Client: What surface does the binder cover on this target, an RNA-binding protein from Bacteroidota?

Consultant: Mostly helices, with a glycine in a short connecting loop. Hydrophobic side chains lie among polar and charged ones.

Client: The binder is a nanobody, and both chains are numbered sequentially, without an antibody scheme.

The target sequence is: MFSGNKEKKMSAAIKEWLNENNLDSKIEETRLMSEWENIVGSLINEHTVSKRIDKGVLYIKLDSASLRHELSYARDKLKNNLNKTVGKEVIINIVFT

The starting nanobody is: EVQLVESGGGQVETGGSLRLSCQASGSVSSIVTMAWFRQRPGKEREFVATINLKIDLTTYGSSVKGRFTISRDNAKSTVYLQMNSLKPEDTAVYYCYAEWPGGESWGQGTQVTVSS

The predicted pose of the binder on its target:
Amino acid sequence: MFSGNKEKKMSAAIKEWLNENNLDSKIEETRLMSEWENIVGSLINEHTVSKRIDKGVLYIKLDSASLRHELSYARDKLKNNLNKTVGKEVIINIVFT
Amino acid sequence: EVQLVESGGGQVETGGSLRLSCQASGSVSSIVTMAWFRQRPGKEREFVATINLKIDLTTYGSSVKGRFTISRDNAKSTVYLQMNSLKPEDTAVYYCYAEWPGGESWGQGTQVTVSS
Repeated sequence: MFSGNKEKKMSAAIKEWLNENNLDSKIEETRLMSEWENIVGSLINEHTVSKRIDKGVLYIKLDSASLRHELSYARDKLKNNLNKTVGKEVIINIVFT
Repeated sequence: EVQLVESGGGQVETGGSLRLSCQASGSVSSIVTMAWFRQRPGKEREFVATINLKIDLTTYGSSVKGRFTISRDNAKSTVYLQMNSLKPEDTAVYYCYAEWPGGESWGQGTQVTVSS
């Protein structure tokens, strides 16, 4: 019965992989959020109160209801442009609040 | 650097239409946003319309929404402002604006006069 020892080695390798990917993920998320103004421009950026990423979702808080409405129609283009700046799919969705 | 040249201003009667053009030259591929602003006599410059060239988002000032339409022709590096149902309060100098990472540029302005 080798599953105990094999599982222990695989568990350790999985933990190391997750730690490395979690750190890389946080770096990539920070890079993506720093590119926000370069994609939306200063006029939209001035209405952006906060940005955060949680479980692949970018949450953007805006101080303008009309801008929230208009940006919702550009969600896919925004997502694609932001991911392109990092070179991989960091976010899978954007939520405007 | 980006230079902007507006054209299409002039005089029109109330209810009429005009189409403004703004041609960009220089480092045009870097432009993120183009916009129109206007300055009425004795007033501060005010926002009219924008277009984000990365995501094709357009926004409008409340006083012109439904009457004005901003659009672009990427092949000519040109942005347009179609102004319909013009009112005397639309009388102003209209300025083209562009921004990119690290800079912004303004046109020289074009006069629009709407007579009663």

Consultant: All structures and binding changes here are computed by a model, not measured. Each trial is compared with the parent, the best design up to that point.

Client: The first trial swaps V32L and T33Y in CDR1. Both old residues only graze the target, V32 along N38 to G41, and T33 at V40, G41 and L43. Would the variant lose grip?

Consultant: Yes, its predicted grip loosens greatly. L32 rests on the target's N38, while Y33 meets G41 and L43 and hydrogen-bonds to S42. However, binder E99 now lies near the target's E37, another negative charge. The added bulk may shift the fit unfavorably.

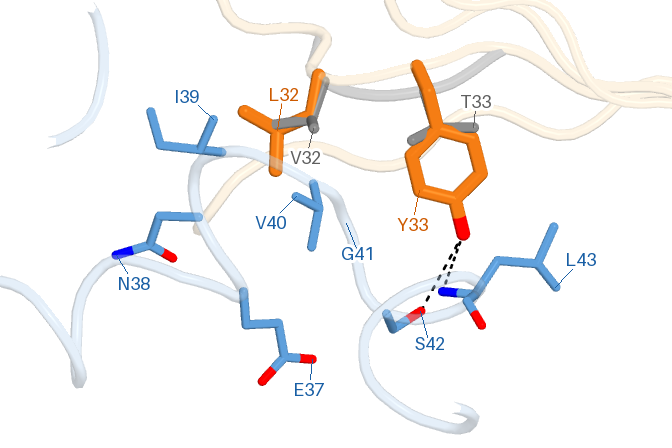
T33Y and V32L beside target residues E37 to L43, with old side chains gray, new ones orange and the target's residues blue. Each close-up shows one of several predicted models, with close polar atoms joined by dashes; a bond that most other predictions lack is treated as absent in the text.

Client: In CDR2, N52 hydrogen-bonds to the target backbone at I39 and V40, and K54 brushes I39 and N81. Is weaker binding predicted for N52L with K54S?

Consultant: Yes, far weaker binding is predicted, and the model finds no reliable placement. Leucine's side chain cannot make those hydrogen bonds, a plausible cause, though K54S may contribute.

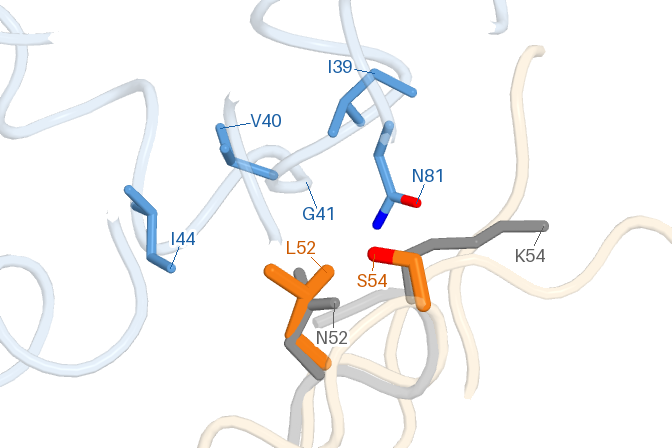
N52L and K54S near target I39, V40, G41 and N81.

Client: Take N52G with E99T. N52 makes those backbone bonds, while E99 in CDR3 lies against the target's G41 and S42, bonding to both backbone and side chain of S42. Improvement or regression?

Consultant: A large predicted regression, with the docking left uncertain. Glycine has no side chain and threonine is short, so two polar anchors are probably lost together.

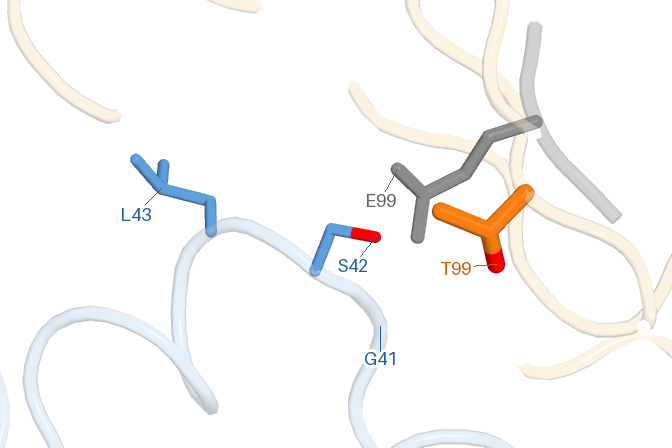
E99T beside target G41, S42 and L43.

Client: Would T59D with E99D hurt how the binder sticks? T59 in CDR2 hardly reaches the target's L67, and E99 holds S42.

Consultant: No, the pair is predicted to help, and it becomes the parent. D59 hydrogen-bonds to the target's S66 and contacts L67 and E70, despite sharing E70's charge. The shorter D99 keeps a bond to the S42 backbone. Binder V32 also settles against G41, and binder T33 and F37 against L43. The S66 bond and closer packing may explain the gain, but neither swap is tested alone.

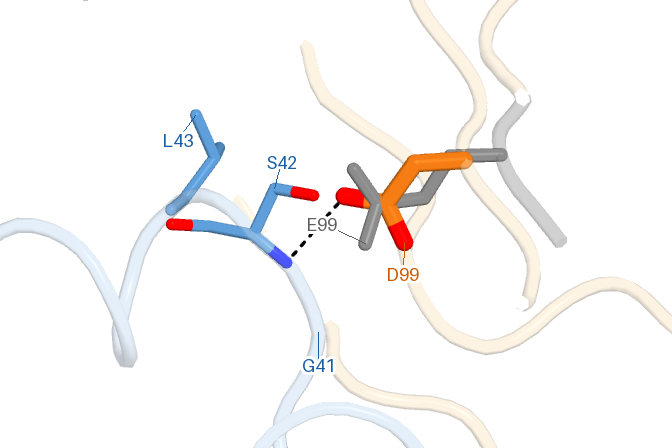
E99D with target G41, S42 and L43.

Client: I55 in CDR2 nestles against the target's A74, K77 and L78, and Y97 in CDR3 leans on L43. Is binding impaired by I55L with Y97E?

Consultant: Yes, severely in the prediction, which yields no dependable complex. Leucine stays hydrophobic but changes shape. Glutamate replaces an aromatic ring with a charge beside a leucine, which seems the likelier problem.

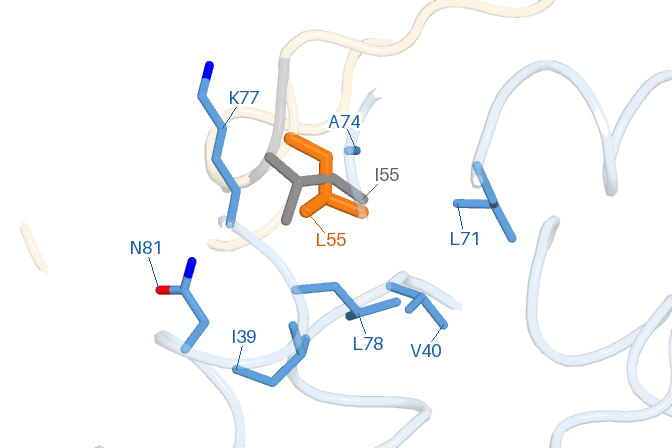
I55L among target residues including A74, K77 and L78.

Client: Rate L57F with Y97A. L57 in CDR2 contacts the target's I44, E70 and L71, and Y97 covers L43.

Consultant: Most likely very harmful, by the model, which cannot settle on a binding mode. Alanine would leave L43 less covered, and a rigid phenylalanine might crowd the space by L71.

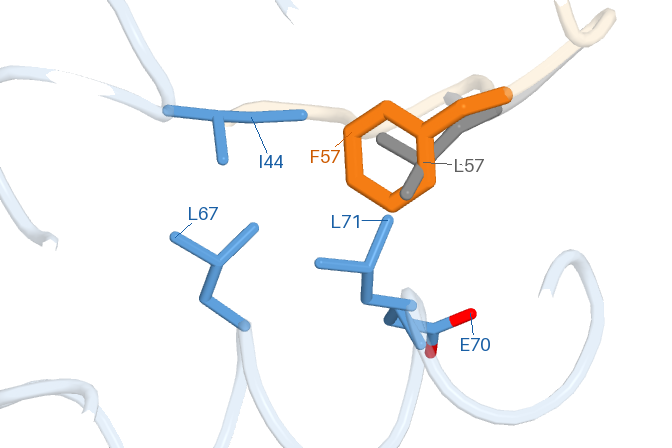
L57F near target I44, L67, E70 and L71.

Client: T50 in CDR2 skims the target's L43, and Y97 rests on it. Would T50I with Y97D loosen the grip?

Consultant: Yes, the computed grip is far looser and the placement doubtful. Isoleucine looks a reasonable neighbor for leucine, so I suspect the aspartate, though the two effects cannot be separated.

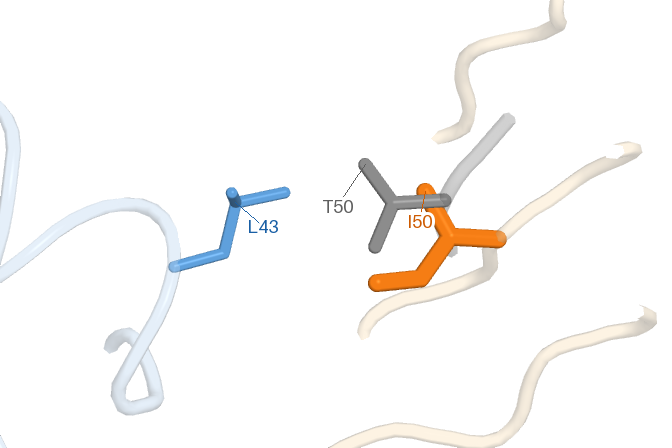
T50I next to target L43.

Client: What about Y97E with D99L? Y97 sits on the target's L43, and D99 bonds to the S42 backbone. Is weaker binding expected?

Consultant: Yes, much weaker binding is predicted, and no credible arrangement emerges. The swaps put a charge against a hydrophobic spot and a hydrocarbon against a polar one, so both are plausibly mismatched.

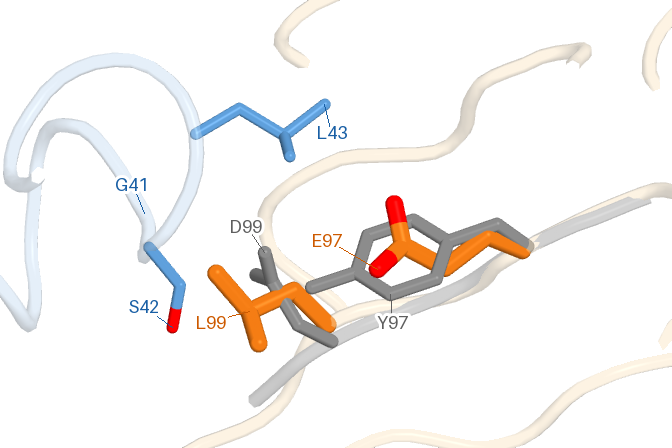
D99L and Y97E, overlaid on the earlier design's pose, with target G41, S42 and L43.

Client: D56 in CDR2 forms a salt bridge with the target's K77, and P101 in CDR3 touches N38. Is D56N with P101R an improvement or a regression?

Consultant: The model calls it a steep regression and cannot place the binder with confidence. Asparagine gives up the charge that pairs with K77, and replacing proline may make CDR3 floppier. Either could be responsible.

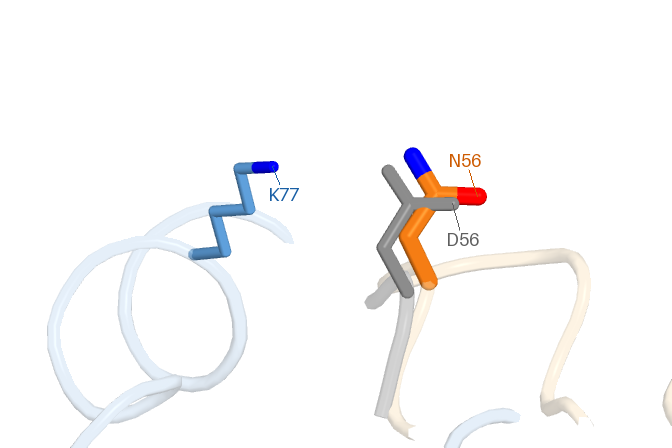
D56N and target K77.

Client: Would N52L with K54P hurt? N52 bonds to the target backbone at I39 and V40, while K54 has only glancing contact with I39 and N81.

Consultant: Yes, it is predicted to hurt badly, leaving the orientation unresolved. Proline could distort CDR2, but N52L has now fared poorly with two different partners, which points toward the missing amide.

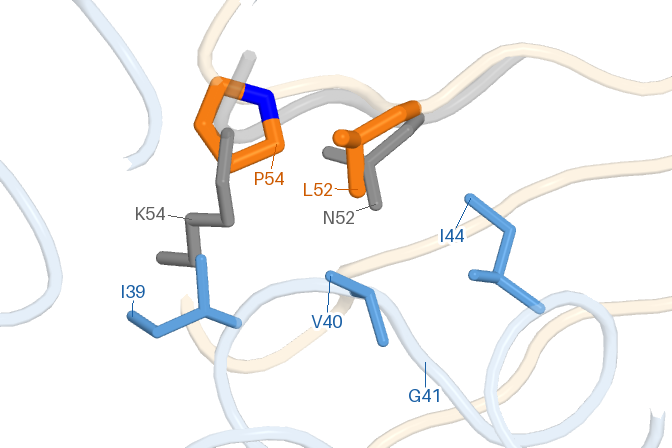
N52L and K54P, superimposed on the earlier design's pose, near target I39, V40, G41 and I44.

Client: Is binding impaired by I55V with P101S? I55 lies on the target's A74, K77 and L78, and P101 on N38.

Consultant: Yes, modelled binding is heavily impaired, with no trustworthy fit. Valine is one carbon shorter and may underfill that patch, while serine lacks proline's rigidity. These are modest changes, and the contacts don't explain so large a drop.

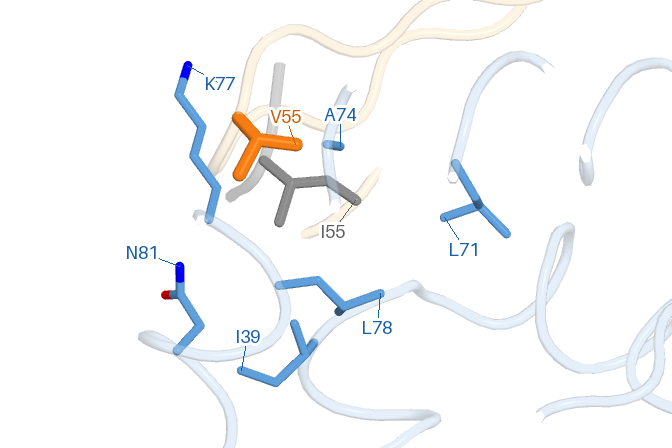
I55V, set on the earlier design's pose, near target A74, K77 and L78.

Client: Rate D59N with D99T. D59 bonds to the target's S66 and touches L67 and E70, and D99 bonds to the S42 backbone.

Consultant: Very harmful, most likely, as the predicted docking becomes unreliable. Asparagine should ease repulsion from E70 and could still bond to S66, so losing the carboxylate at binder position 99 is the more natural suspect.

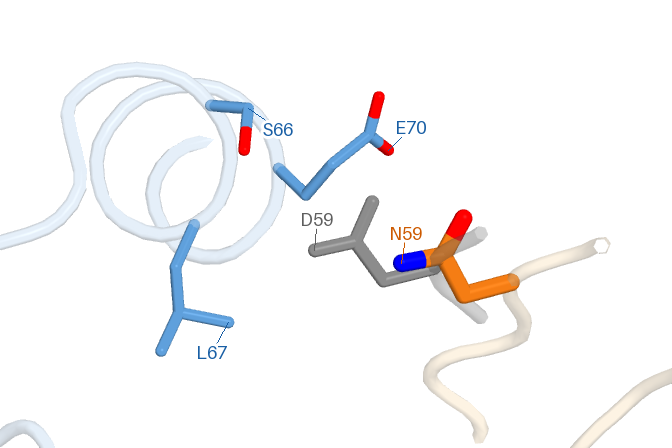
D59N with target S66, L67 and E70.

Client: L57 meets the target's I44, E70 and L71, and D59 holds S66. Would L57K with D59S lose grip?

Consultant: Yes, a great deal in the prediction, and no convincing complex forms. Lysine might pair with E70, but it would also bring a charge against I44 and L71. Serine may be too short to reach S66.

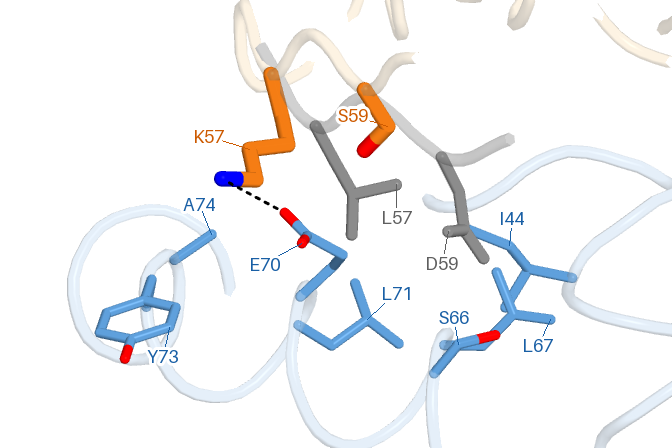
L57K and D59S facing target residues including I44, S66, E70 and L71.

Client: T33 rests against the target's L43, which T50 only skims. Is weaker binding predicted for T33N with T50M?

Consultant: No, better binding is predicted, and both swaps join the parent. N33 keeps the L43 contact and adds a hydrogen bond to the target backbone at V40. M50 reaches both L43 and I44, while binder L57 loses touch with I44. A compact amide and a long, flexible hydrophobic side chain seem to suit these spots, though their shares of the gain are unknown.

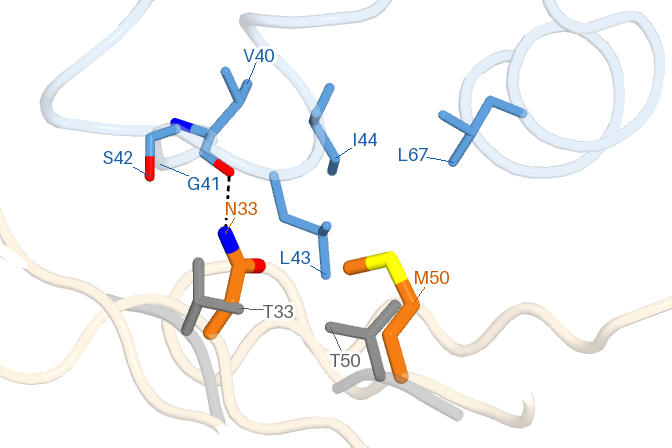
T33N and T50M beside target V40 to I44 and L67.

Client: In this parent, N52 bonds to the target backbone at V40. D99 lies against G41 and S42, bonding to S42 and the L43 backbone. Is N52G with D99S an improvement or a regression?

Consultant: A major computed regression, with no secure placement. Even with N33 available to bond to V40, stripping back both polar side chains apparently leaves too little to locate the binder.

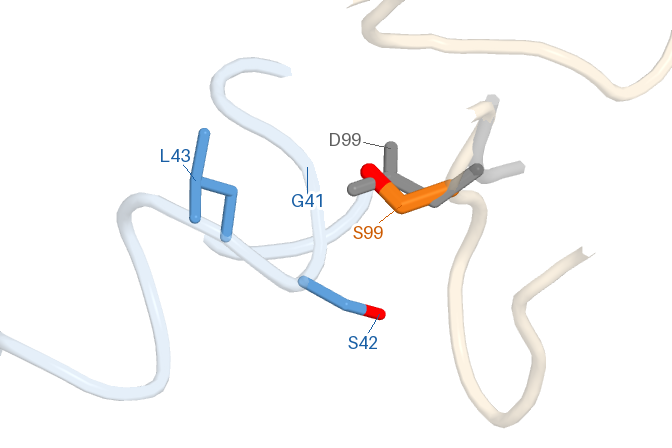
D99S by target G41, S42 and L43.

Client: Would L57M with D99E hurt? L57 now touches the target's E70 and L71, and D99 holds S42 and the L43 backbone.

Consultant: No, it should help, according to the model, and both swaps are kept. M57 regains I44 while retaining E70 and L71. E99, the starting residue, keeps the bonds of D99 and adds one to the S42 backbone, although binder V32 leaves G41. Extra reach may help at both positions. Since the earlier gain included the opposite swap, E99D, glutamate is not shown to be better in itself.

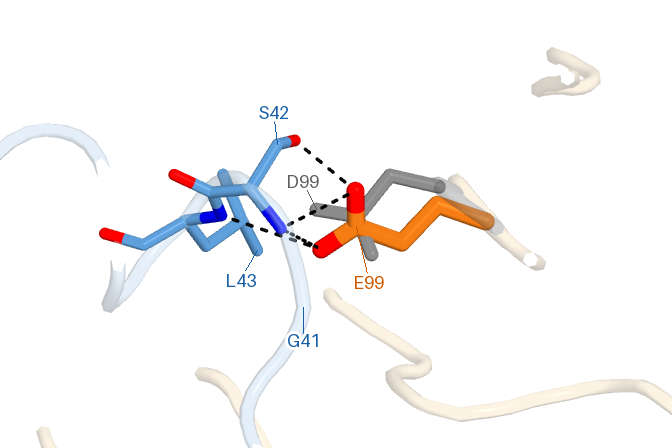
D99E alongside target G41, S42 and L43.

Client: Which design comes out best overall?

Consultant: That last one, carrying T33N, T50M, L57M and T59D. Its interface is modelled with confidence, and it is predicted to bind far better than the start.

Its sequence is: EVQLVESGGGQVETGGSLRLSCQASGSVSSIVNMAWFRQRPGKEREFVAMINLKIDMTDYGSSVKGRFTISRDNAKSTVYLQMNSLKPEDTAVYYCYAEWPGGESWGQGTQVTVSS

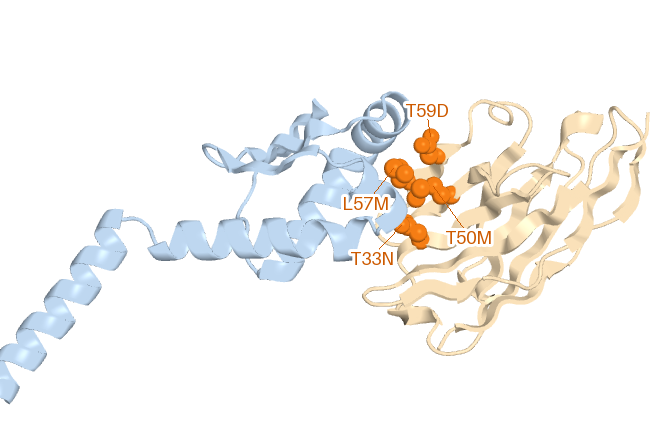
The whole final complex, with the target pale blue, the binder pale orange and side chains that differ from the start as orange spheres.

Client: So what does this target want from a binder?

Consultant: The predictions favor polar side chains that bond to its backbone from I39 to L43. Binder N33 reaches V40, N52 reaches I39 and V40, and an acid at 99, aspartate or glutamate, holds S42 and can reach L43.

Beside these, they favor hydrophobic cover. Binder F37, M50 and Y97 surround the target's L43, the two methionines share I44, M57 meets L71, and I55 lies on A74, K77 and L78. Along that second helical stretch, binder D56 pairs with K77 and D59 bonds to S66. D59 remains near the like-charged E70, which forms a salt bridge with the framework's K65.

The predictions discourage removing the amide at binder position 52, the acid at 99 or the ring at 97. They also advise against added bulk at 32 and 33 together, and against charges facing the target's L43, I44 or L71. Changes at binder positions 55, 56 and 101 call for caution too. Because every trial pairs two swaps, the case is firmest for 52, 97 and 99, where losses recur with different partners.